# Editing a minibinder against an ABM domain-containing protein

The target is an ABM domain-containing protein: MTIMTISTSAGPITVDTTEPVAGLHVYEIPADVSPLSEYRWILAHHEGRALAAFKSFDDATKAANAVSTYADWSRNAMTAANEISFGGNAERFGFQLMAHGGQHPNA

The starting binder is: SPEFDSIFGHPSEFAYRVLRRARRALRRGEISPEDAARVRAMVARFLDRAERRYGPEKRRRYARKYARD

Backbone model:
Amino acid sequence: MTIMTISTSAGPITVDTTEPVAGLHVYEIPADVSPLSEYRWILAHHEGRALAAFKSFDDATKAANAVSTYADWSRNAMTAANEISFGGNAERFGFQLMAHGGQHPNA
Amino acid sequence: SPEFDSIFGHPSEFAYRVLRRARRALRRGEISPEDAARVRAMVARFLDRAERRYGPEKRRRYARKYARD
């Protein structure tokens, strides 16, 4: 278990996370932050930037493993994102997340 | 509902990039018609939510940007 502080548009929140892949974390959005969200499980980079939101812990964890090789997730978030984008893998990466039930965290 | 920092750009752009990938994958035989339909349905619901939050202009813009292929 690793505690992270996550920046949101409504201010910072503190969450307990698991780390199924080095540099990728899974946490549940606290009920008092978004009590009605169906997609309460966030897969995020260790600096706090979200990759996708999922309906379950298991989906998020499987997605983390499925995308583990797309970047060195131990690097900073911008470096990881650039590695995927400039490598021509952005659409494939997004498709993998959605294939495991993920959606954009802000939709 | 608060926004989270994301490694992706605008949600509507993300959605249309995924749709384009699904179309290409279907053409190449990499996914089934059933899987492509599933992706389209998920993305449609996602796009409706994104439009309610961000307005219709970005949805139209990205629909056009990614319509080819």

Every structure and binding outcome here is a computational estimate, and none has been measured.

## Step 1: R to F at position 21, A to L at position 25

Both positions lie in the binder's first helix, and their starting contacts are unknown because this binder cannot be placed reliably on the target. Could phenylalanine and leucine here boost binding?

Yes, predicted binding improves greatly, and this variant becomes the working design. F21 rests against target E91, R92 and F95, and L25 also meets F95. Together they probably give the target's helix a nonpolar surface to lean on.

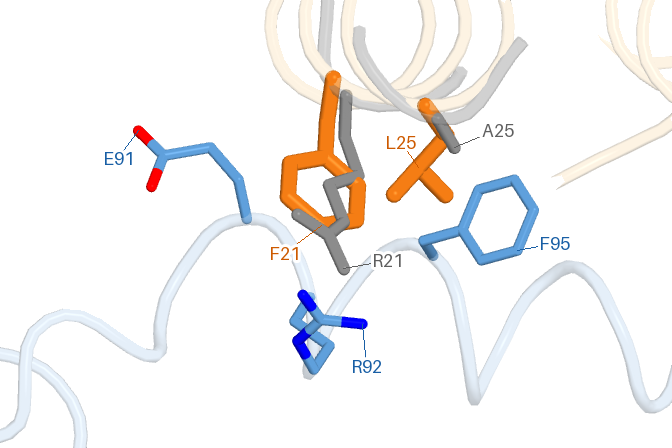
R to F at position 21 and A to L at position 25, with old side chains gray, new ones orange, and target E91, R92 and F95 blue. Only one of the repeated predictions is pictured each time, with dashes for its possible hydrogen bonds; a bond that most other predictions lack is treated as absent in the text.

## Step 2: F to R at position 14, F to I at position 21

In the first helix, F14 touches target G94, M98 and H104, while F21 touches E91, R92 and F95. Is it true that the variant binds about equally well without these rings?

No, it is predicted to bind far worse, and both rings stay. No dependable bound arrangement emerges. Placing charge on a largely nonpolar patch and shrinking the contact at position 21 could each contribute.

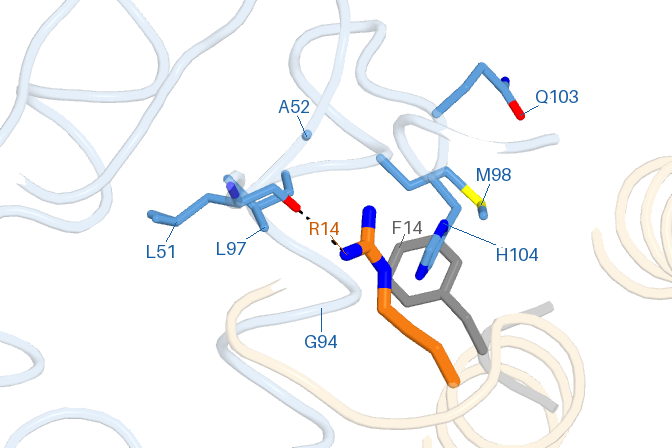
F to R at position 14, with target residues including G94, M98 and H104.

## Step 3: F to W at position 8, R to I at position 53

F8, in the binder's opening loop, lies against target F93, G94 and L97. R53, in the second helix, hydrogen-bonds to the backbone of target N106. Does replacing them gain or lose affinity?

Neither, by prediction, so the working design is unchanged. W8 keeps F93 and G94, reaches target H104 and hydrogen-bonds to the backbone of target L51, while I53 only grazes N106 and A107. Both edits may be harmless, or their effects may cancel.

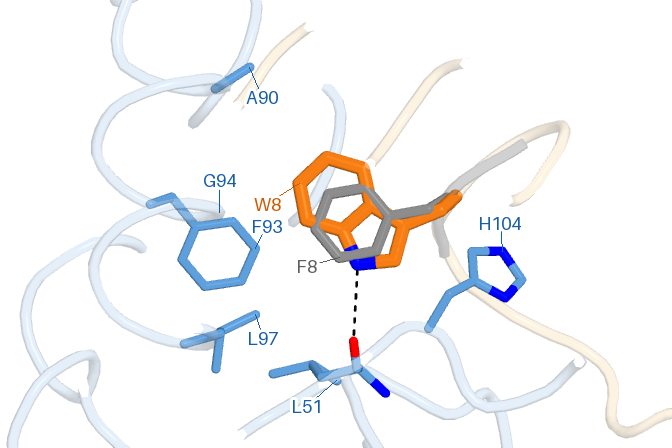
F to W at position 8, with target residues including L51, F93 and H104.

## Step 4: E to P at position 3, L to V at position 25

Loop residue E3 hydrogen-bonds through its backbone to target S9 and touches N106, and L25 covers target F95. Do proline and valine enhance affinity over the working design?

No, modelled affinity falls sharply, and the pair is dropped. P3 keeps only one of the bonds to S9, and V25 has no lasting contact. Proline lacks a backbone NH and valine is shorter than leucine, so either may be responsible.

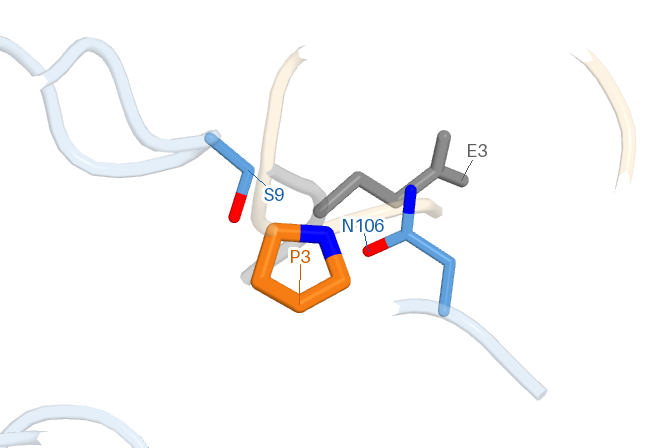
E to P at position 3, with target S9 and N106.

## Step 5: E to H at position 3, R to V at position 53

Binder E3 and R53 both touch target N106, and they hydrogen-bond to S9 and N106 respectively. What is the expected effect of histidine and valine here?

Binding is expected to diminish greatly, so neither is kept. H3 preserves the old contacts, but V53 loses hold, and binder R49 no longer bonds to target A107. This suggests a loosened grip on the target's tail, although isoleucine at 53 is tolerated in step 3, so H3 may also matter.

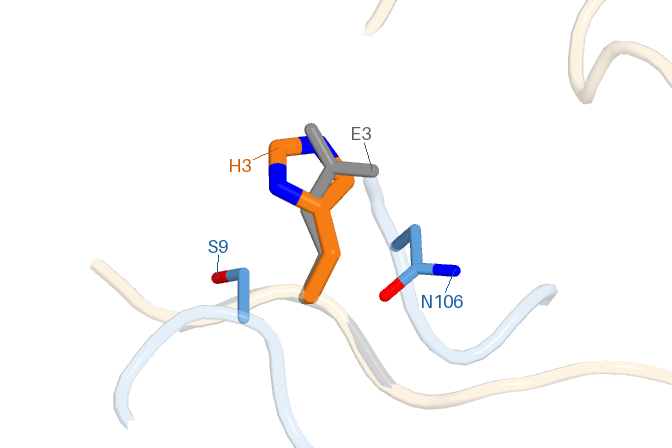
E to H at position 3, with target S9 and N106.

## Step 6: F to E at position 46, A to V at position 50

In the second helix, F46 contacts target Q103, H104 and A107, while A50 scarcely reaches A107. Could glutamate and valine strengthen binding?

Yes, stronger binding is predicted, and both join the working design. E46 keeps those partners, adds target M98 and hydrogen-bonds to the H104 backbone, and V50 settles against A107. The gain could come from the new bond, the fuller packing or both.

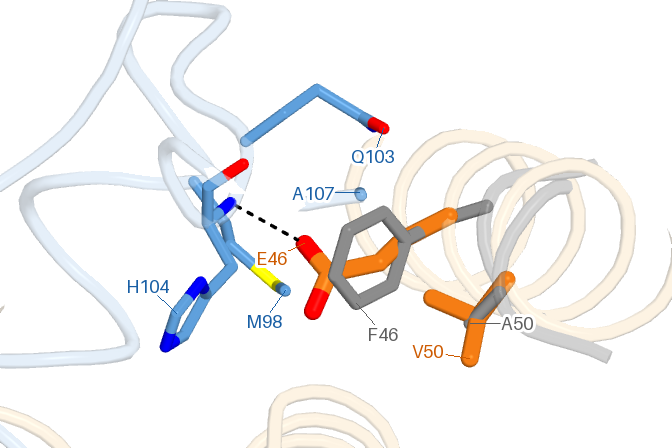
F to E at position 46 and A to V at position 50, with target M98, Q103, H104 and A107.

## Step 7: S to E at position 6

S6, in the opening loop, hydrogen-bonds with target R49 and A50 and touches P105. Is it true that glutamate serves about equally well?

No, computed binding is worse, and serine stays. E6 merely brushes target M78, and binder I7 and F8 lose target F93 and L97 respectively. The longer, charged side chain probably cannot fit where serine sits, displacing the loop.

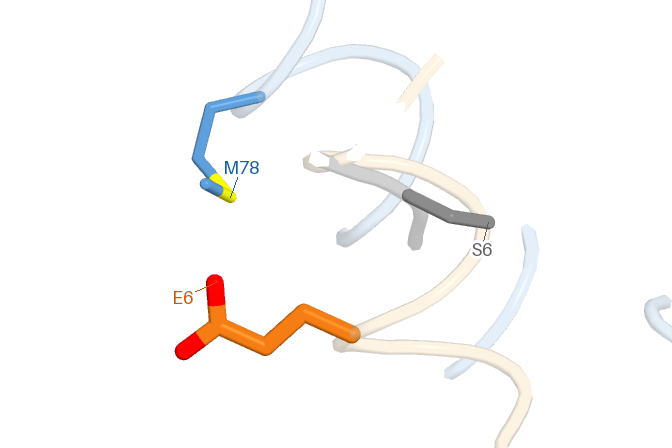
S to E at position 6, with target M78 and the old binder overlaid on the new pose.

## Step 8: E to S at position 46

Binder E46 touches target M98, Q103, H104 and A107 and bonds to the H104 backbone. Does the smaller serine lose or gain affinity?

It gains predicted affinity and is carried forward. S46 trades those contacts for a hydrogen bond to Q103. A neutral side chain may cost less than a charged one to withdraw from water, outweighing the lost packing.

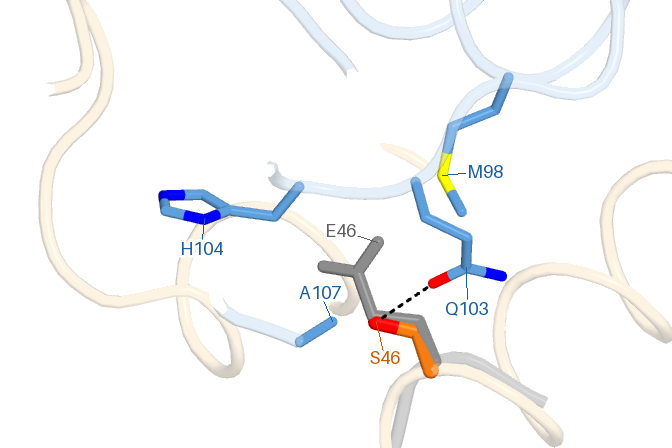
E to S at position 46, with target M98, Q103, H104 and A107.

## Step 9: I to M at position 31

I31, in the loop between the binder's helices, leans on target F95. Does methionine enhance affinity?

No, predicted affinity is diminished, and isoleucine remains. M31 still meets F95, but the salt bridges from binder R17 to target E91 and from binder E30 to target R92 disappear. The unbranched side chain may seat the binder differently along this helix.

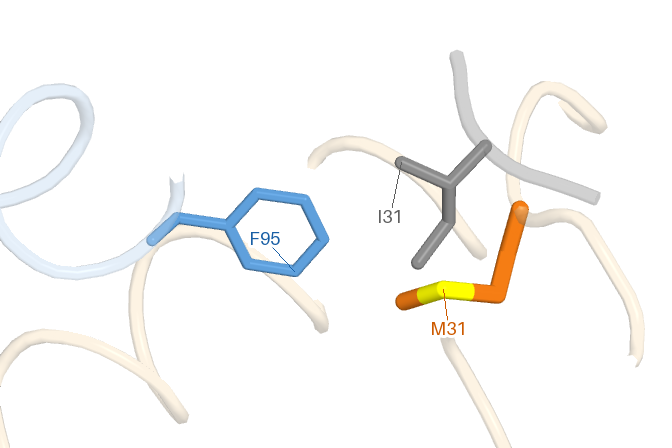
I to M at position 31, with target F95 and the old binder overlaid on the new pose.

## Step 10: A to M at position 22

A22, in the first helix, also borders target F95. What effect should we expect from methionine?

Essentially no change in binding is expected, so alanine stays. M22 still touches F95. Binder R20 gains a salt bridge to target E91 while binder E30 loses its bridge to target R92, suggesting that the extra bulk only redistributes contacts.

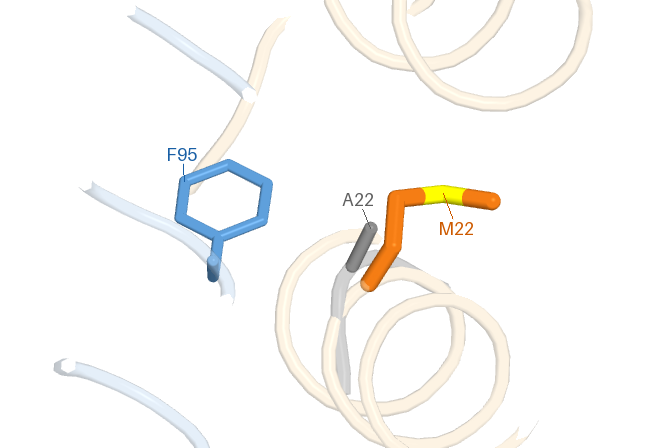
A to M at position 22, with target F95.

## Step 11: P to Q at position 2, I to D at position 7

In the opening loop, P2 touches target V33. I7 nestles against target R49, L51 and F93 and pairs backbones with A50. Could glutamine and aspartate boost binding?

No, they reduce predicted binding and are set aside. Q2 keeps V33 and adds target A10. D7 forms a salt bridge with target R49 but gives up the packing and backbone bond, which an added charge pair may not repay.

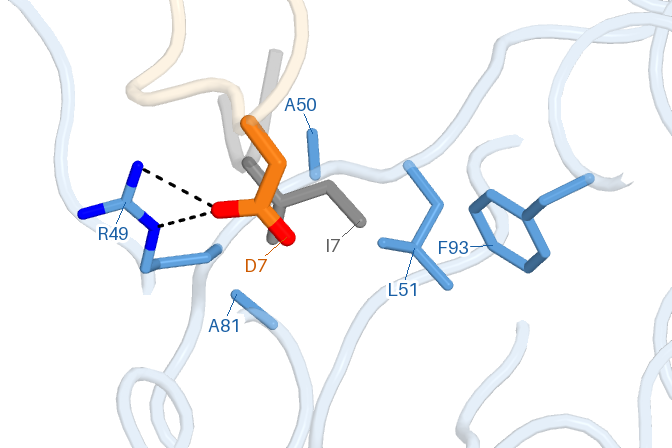
I to D at position 7, with target residues including R49, A50, L51 and F93.

## Step 12: F to Y at position 8, R to N at position 38

Binder F8 now sits among target L51, F93 and L97, while R38, in the second helix, skims target A99. Is it true that tyrosine and asparagine leave binding about level?

No, the variant is modelled to bind worse and is not kept. Y8 loses L51, and N38 has no stable partner. Tyrosine's hydroxyl may suit this nonpolar site poorly, since the larger tryptophan is tolerated in step 3, but asparagine could also weaken the helix.

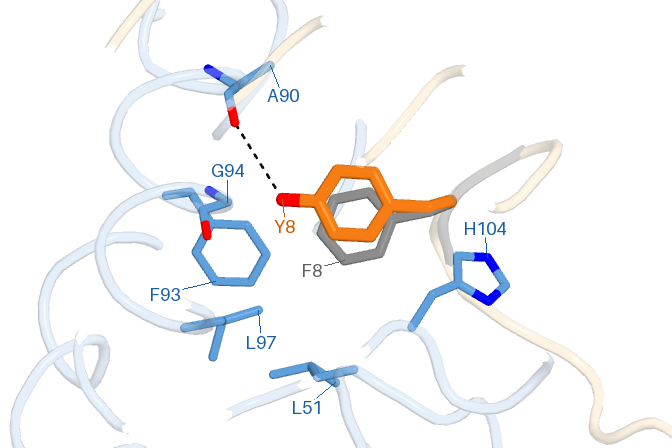
F to Y at position 8, with target residues including L51, F93 and L97.

## Step 13: G to E at position 9, L to Q at position 25

The backbone of loop residue G9 hydrogen-bonds to target H104, and L25 rests on target F95. Do these polar replacements gain or lose affinity?

They lose affinity in the prediction, and the working design stands. E9 hardly touches H104, and Q25 leaves F95 for a glancing contact with target R92. Both the lost bond and the lost nonpolar cover are plausible causes.

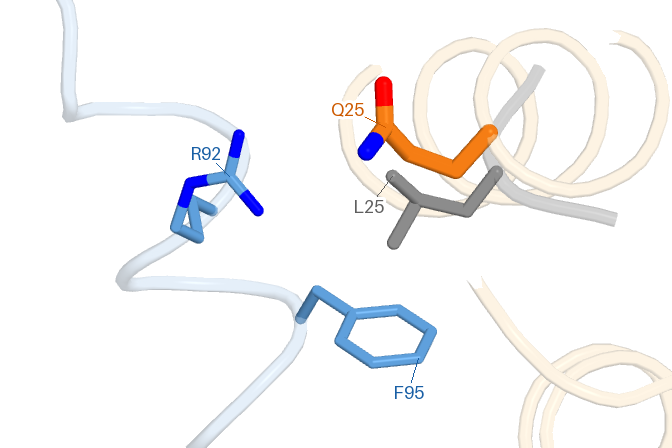
L to Q at position 25, with target R92 and F95.

## Step 14: G to I at position 9

Here binder G9, with its backbone bond to target H104, changes alone. Does isoleucine enhance affinity?

No, computed affinity is greatly diminished, so glycine stays. I9 makes no persistent contact, and binder F8 slips off target L51, as it does with glutamate at 9. The loop probably needs a backbone shape or close approach that glycine permits.

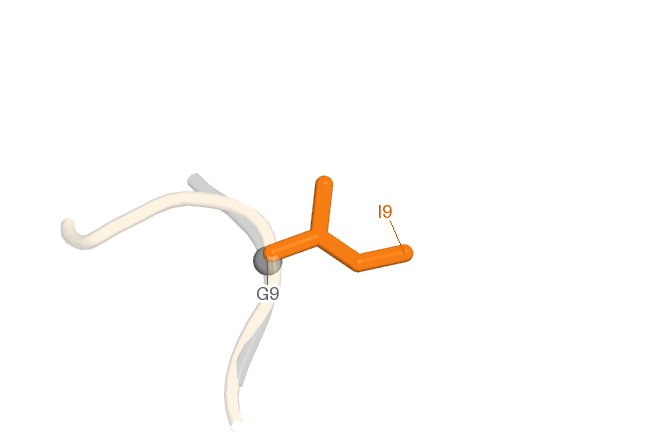
G to I at position 9, with no target residue near enough to draw.

## Step 15: I to T at position 7, R to L at position 49

Binder I7 contacts target R49, L51 and F93. The binder's own R49, in the second helix, touches target Y39 and bonds to the A107 backbone. What is the expected effect of threonine and leucine?

They are expected to diminish binding and are left out. T7 hydrogen-bonds to target A50 but loses isoleucine's packing. L49 touches target Y39, Q103 and A107 without the hydrogen bond. As in step 11, lost nonpolar contact at 7 is a likely cost, though it is not isolated.

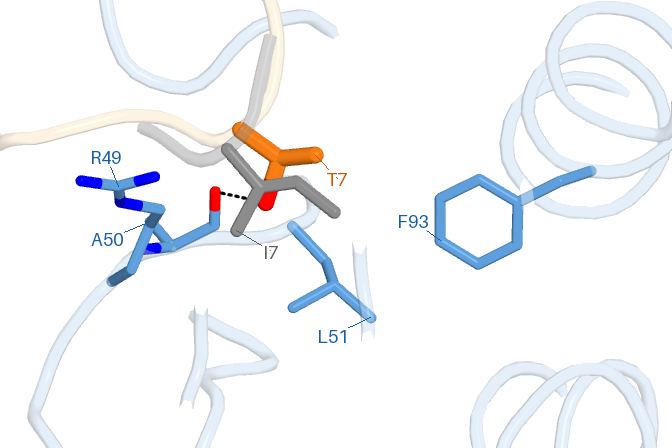
I to T at position 7, with target R49, A50, L51 and F93.

## Step 16: P to N at position 11

P11, at the start of the first helix, lies against target H104. Could asparagine improve binding?

No, weaker binding is predicted, and proline is retained. N11 finds no regular partner, and binder I7 and F8 lose some of their packing. Proline's rigid ring may help position the preceding loop.

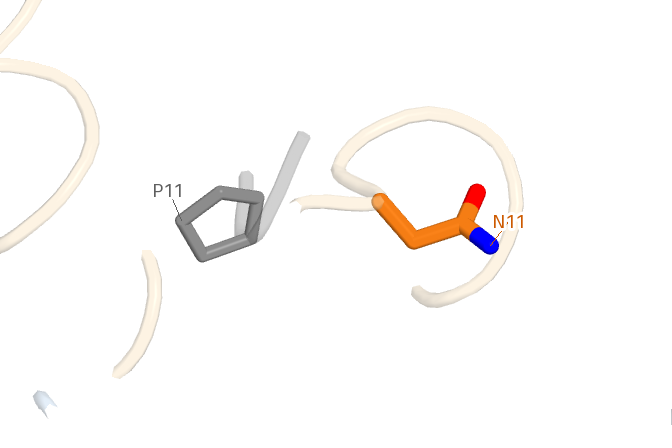
P to N at position 11, with the old binder overlaid on the new pose and no target residue near enough to draw.

## Step 17: V to F at position 18, S to M at position 46

V18, in the first helix, touches target G94, F95 and M98, and S46 bonds to target Q103. Is it true that binding is about equal with these larger side chains?

Yes, predicted binding is about equal, and the working design is unchanged. F18 meets target E91, G94 and M98, while M46 lies against Q103 and A107. New packing may offset the F95 contact and hydrogen bond that these positions give up.

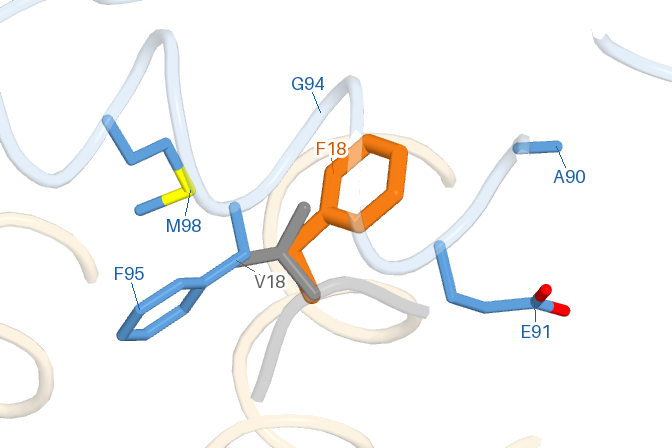
V to F at position 18, with target residues including E91, G94, F95 and M98.

## Step 18: V to L at position 39

V39, in the second helix, contacts target F95 and A99. Does leucine enhance affinity?

Yes, modelled affinity is enhanced, and the edit is kept. L39 spans target F95 and M98. Binder M42 shifts from target Q103 to M98 and binder R20 gains a salt bridge with target E91, though binder I31 leaves F95. Leucine's longer reach and preference for helices may both help.

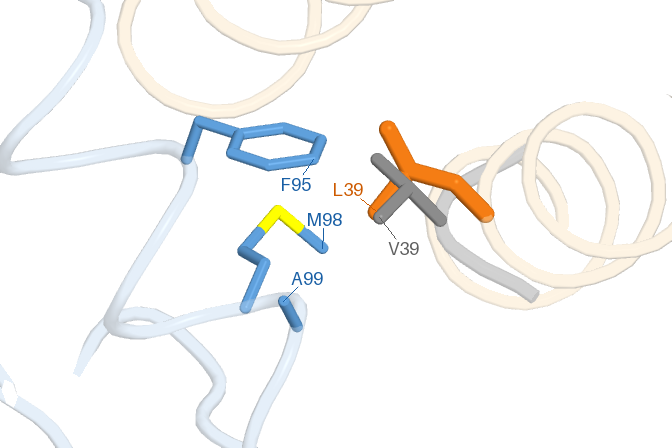
V to L at position 39, with target F95, M98 and A99.

## What the predictions favor

The best design overall comes from step 18. It differs from the start by F21, L25, L39, S46 and V50, and is predicted to bind far better, with a confidently modelled interface.

Its sequence is: SPEFDSIFGHPSEFAYRVLRFARRLLRRGEISPEDAARLRAMVARSLDRVERRYGPEKRRRYARKYARD

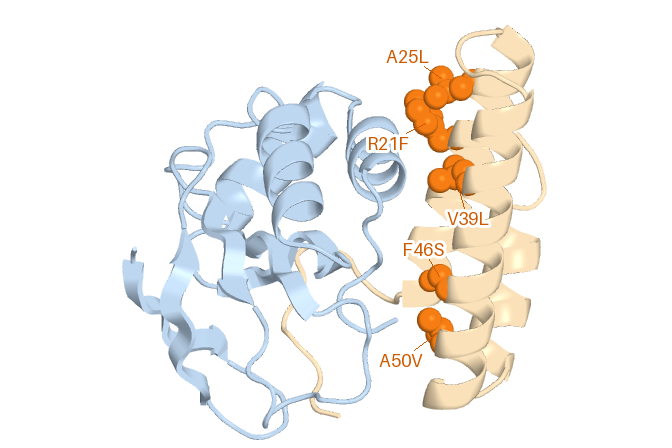
The final complex, with the target pale blue, the binder pale orange and side chains that differ from the start as orange spheres.

The predictions favor nonpolar cover over target G94, F95 and M98, supplied by binder F14, V18, F21, L25 and L39. Of these, only leucine at 39 has its benefit shown by a lone edit. At the rim, binder R17 and R20 pair with target E91, and binder E30 with target R92.

They also favor an opening loop that hydrogen-bonds through its backbone to target S9, A50 and H104. This goes with binder E3, a small S6, nonpolar I7 and F8 against target L51 and F93, glycine at 9 and proline at 11. Along the target's tail, serine is preferred to glutamate at binder position 46, facing Q103, while binder V50 and R53 meet A107 and N106.

Lone edits argue against glutamate at 6, isoleucine at 9, asparagine at 11 and methionine at 31. Paired edits suggest, less firmly, keeping E3 and F21 and avoiding polar or charged groups at 7, 8, 14 and 25. Extra bulk at 22, or at 18 and 46 together, brings no predicted gain.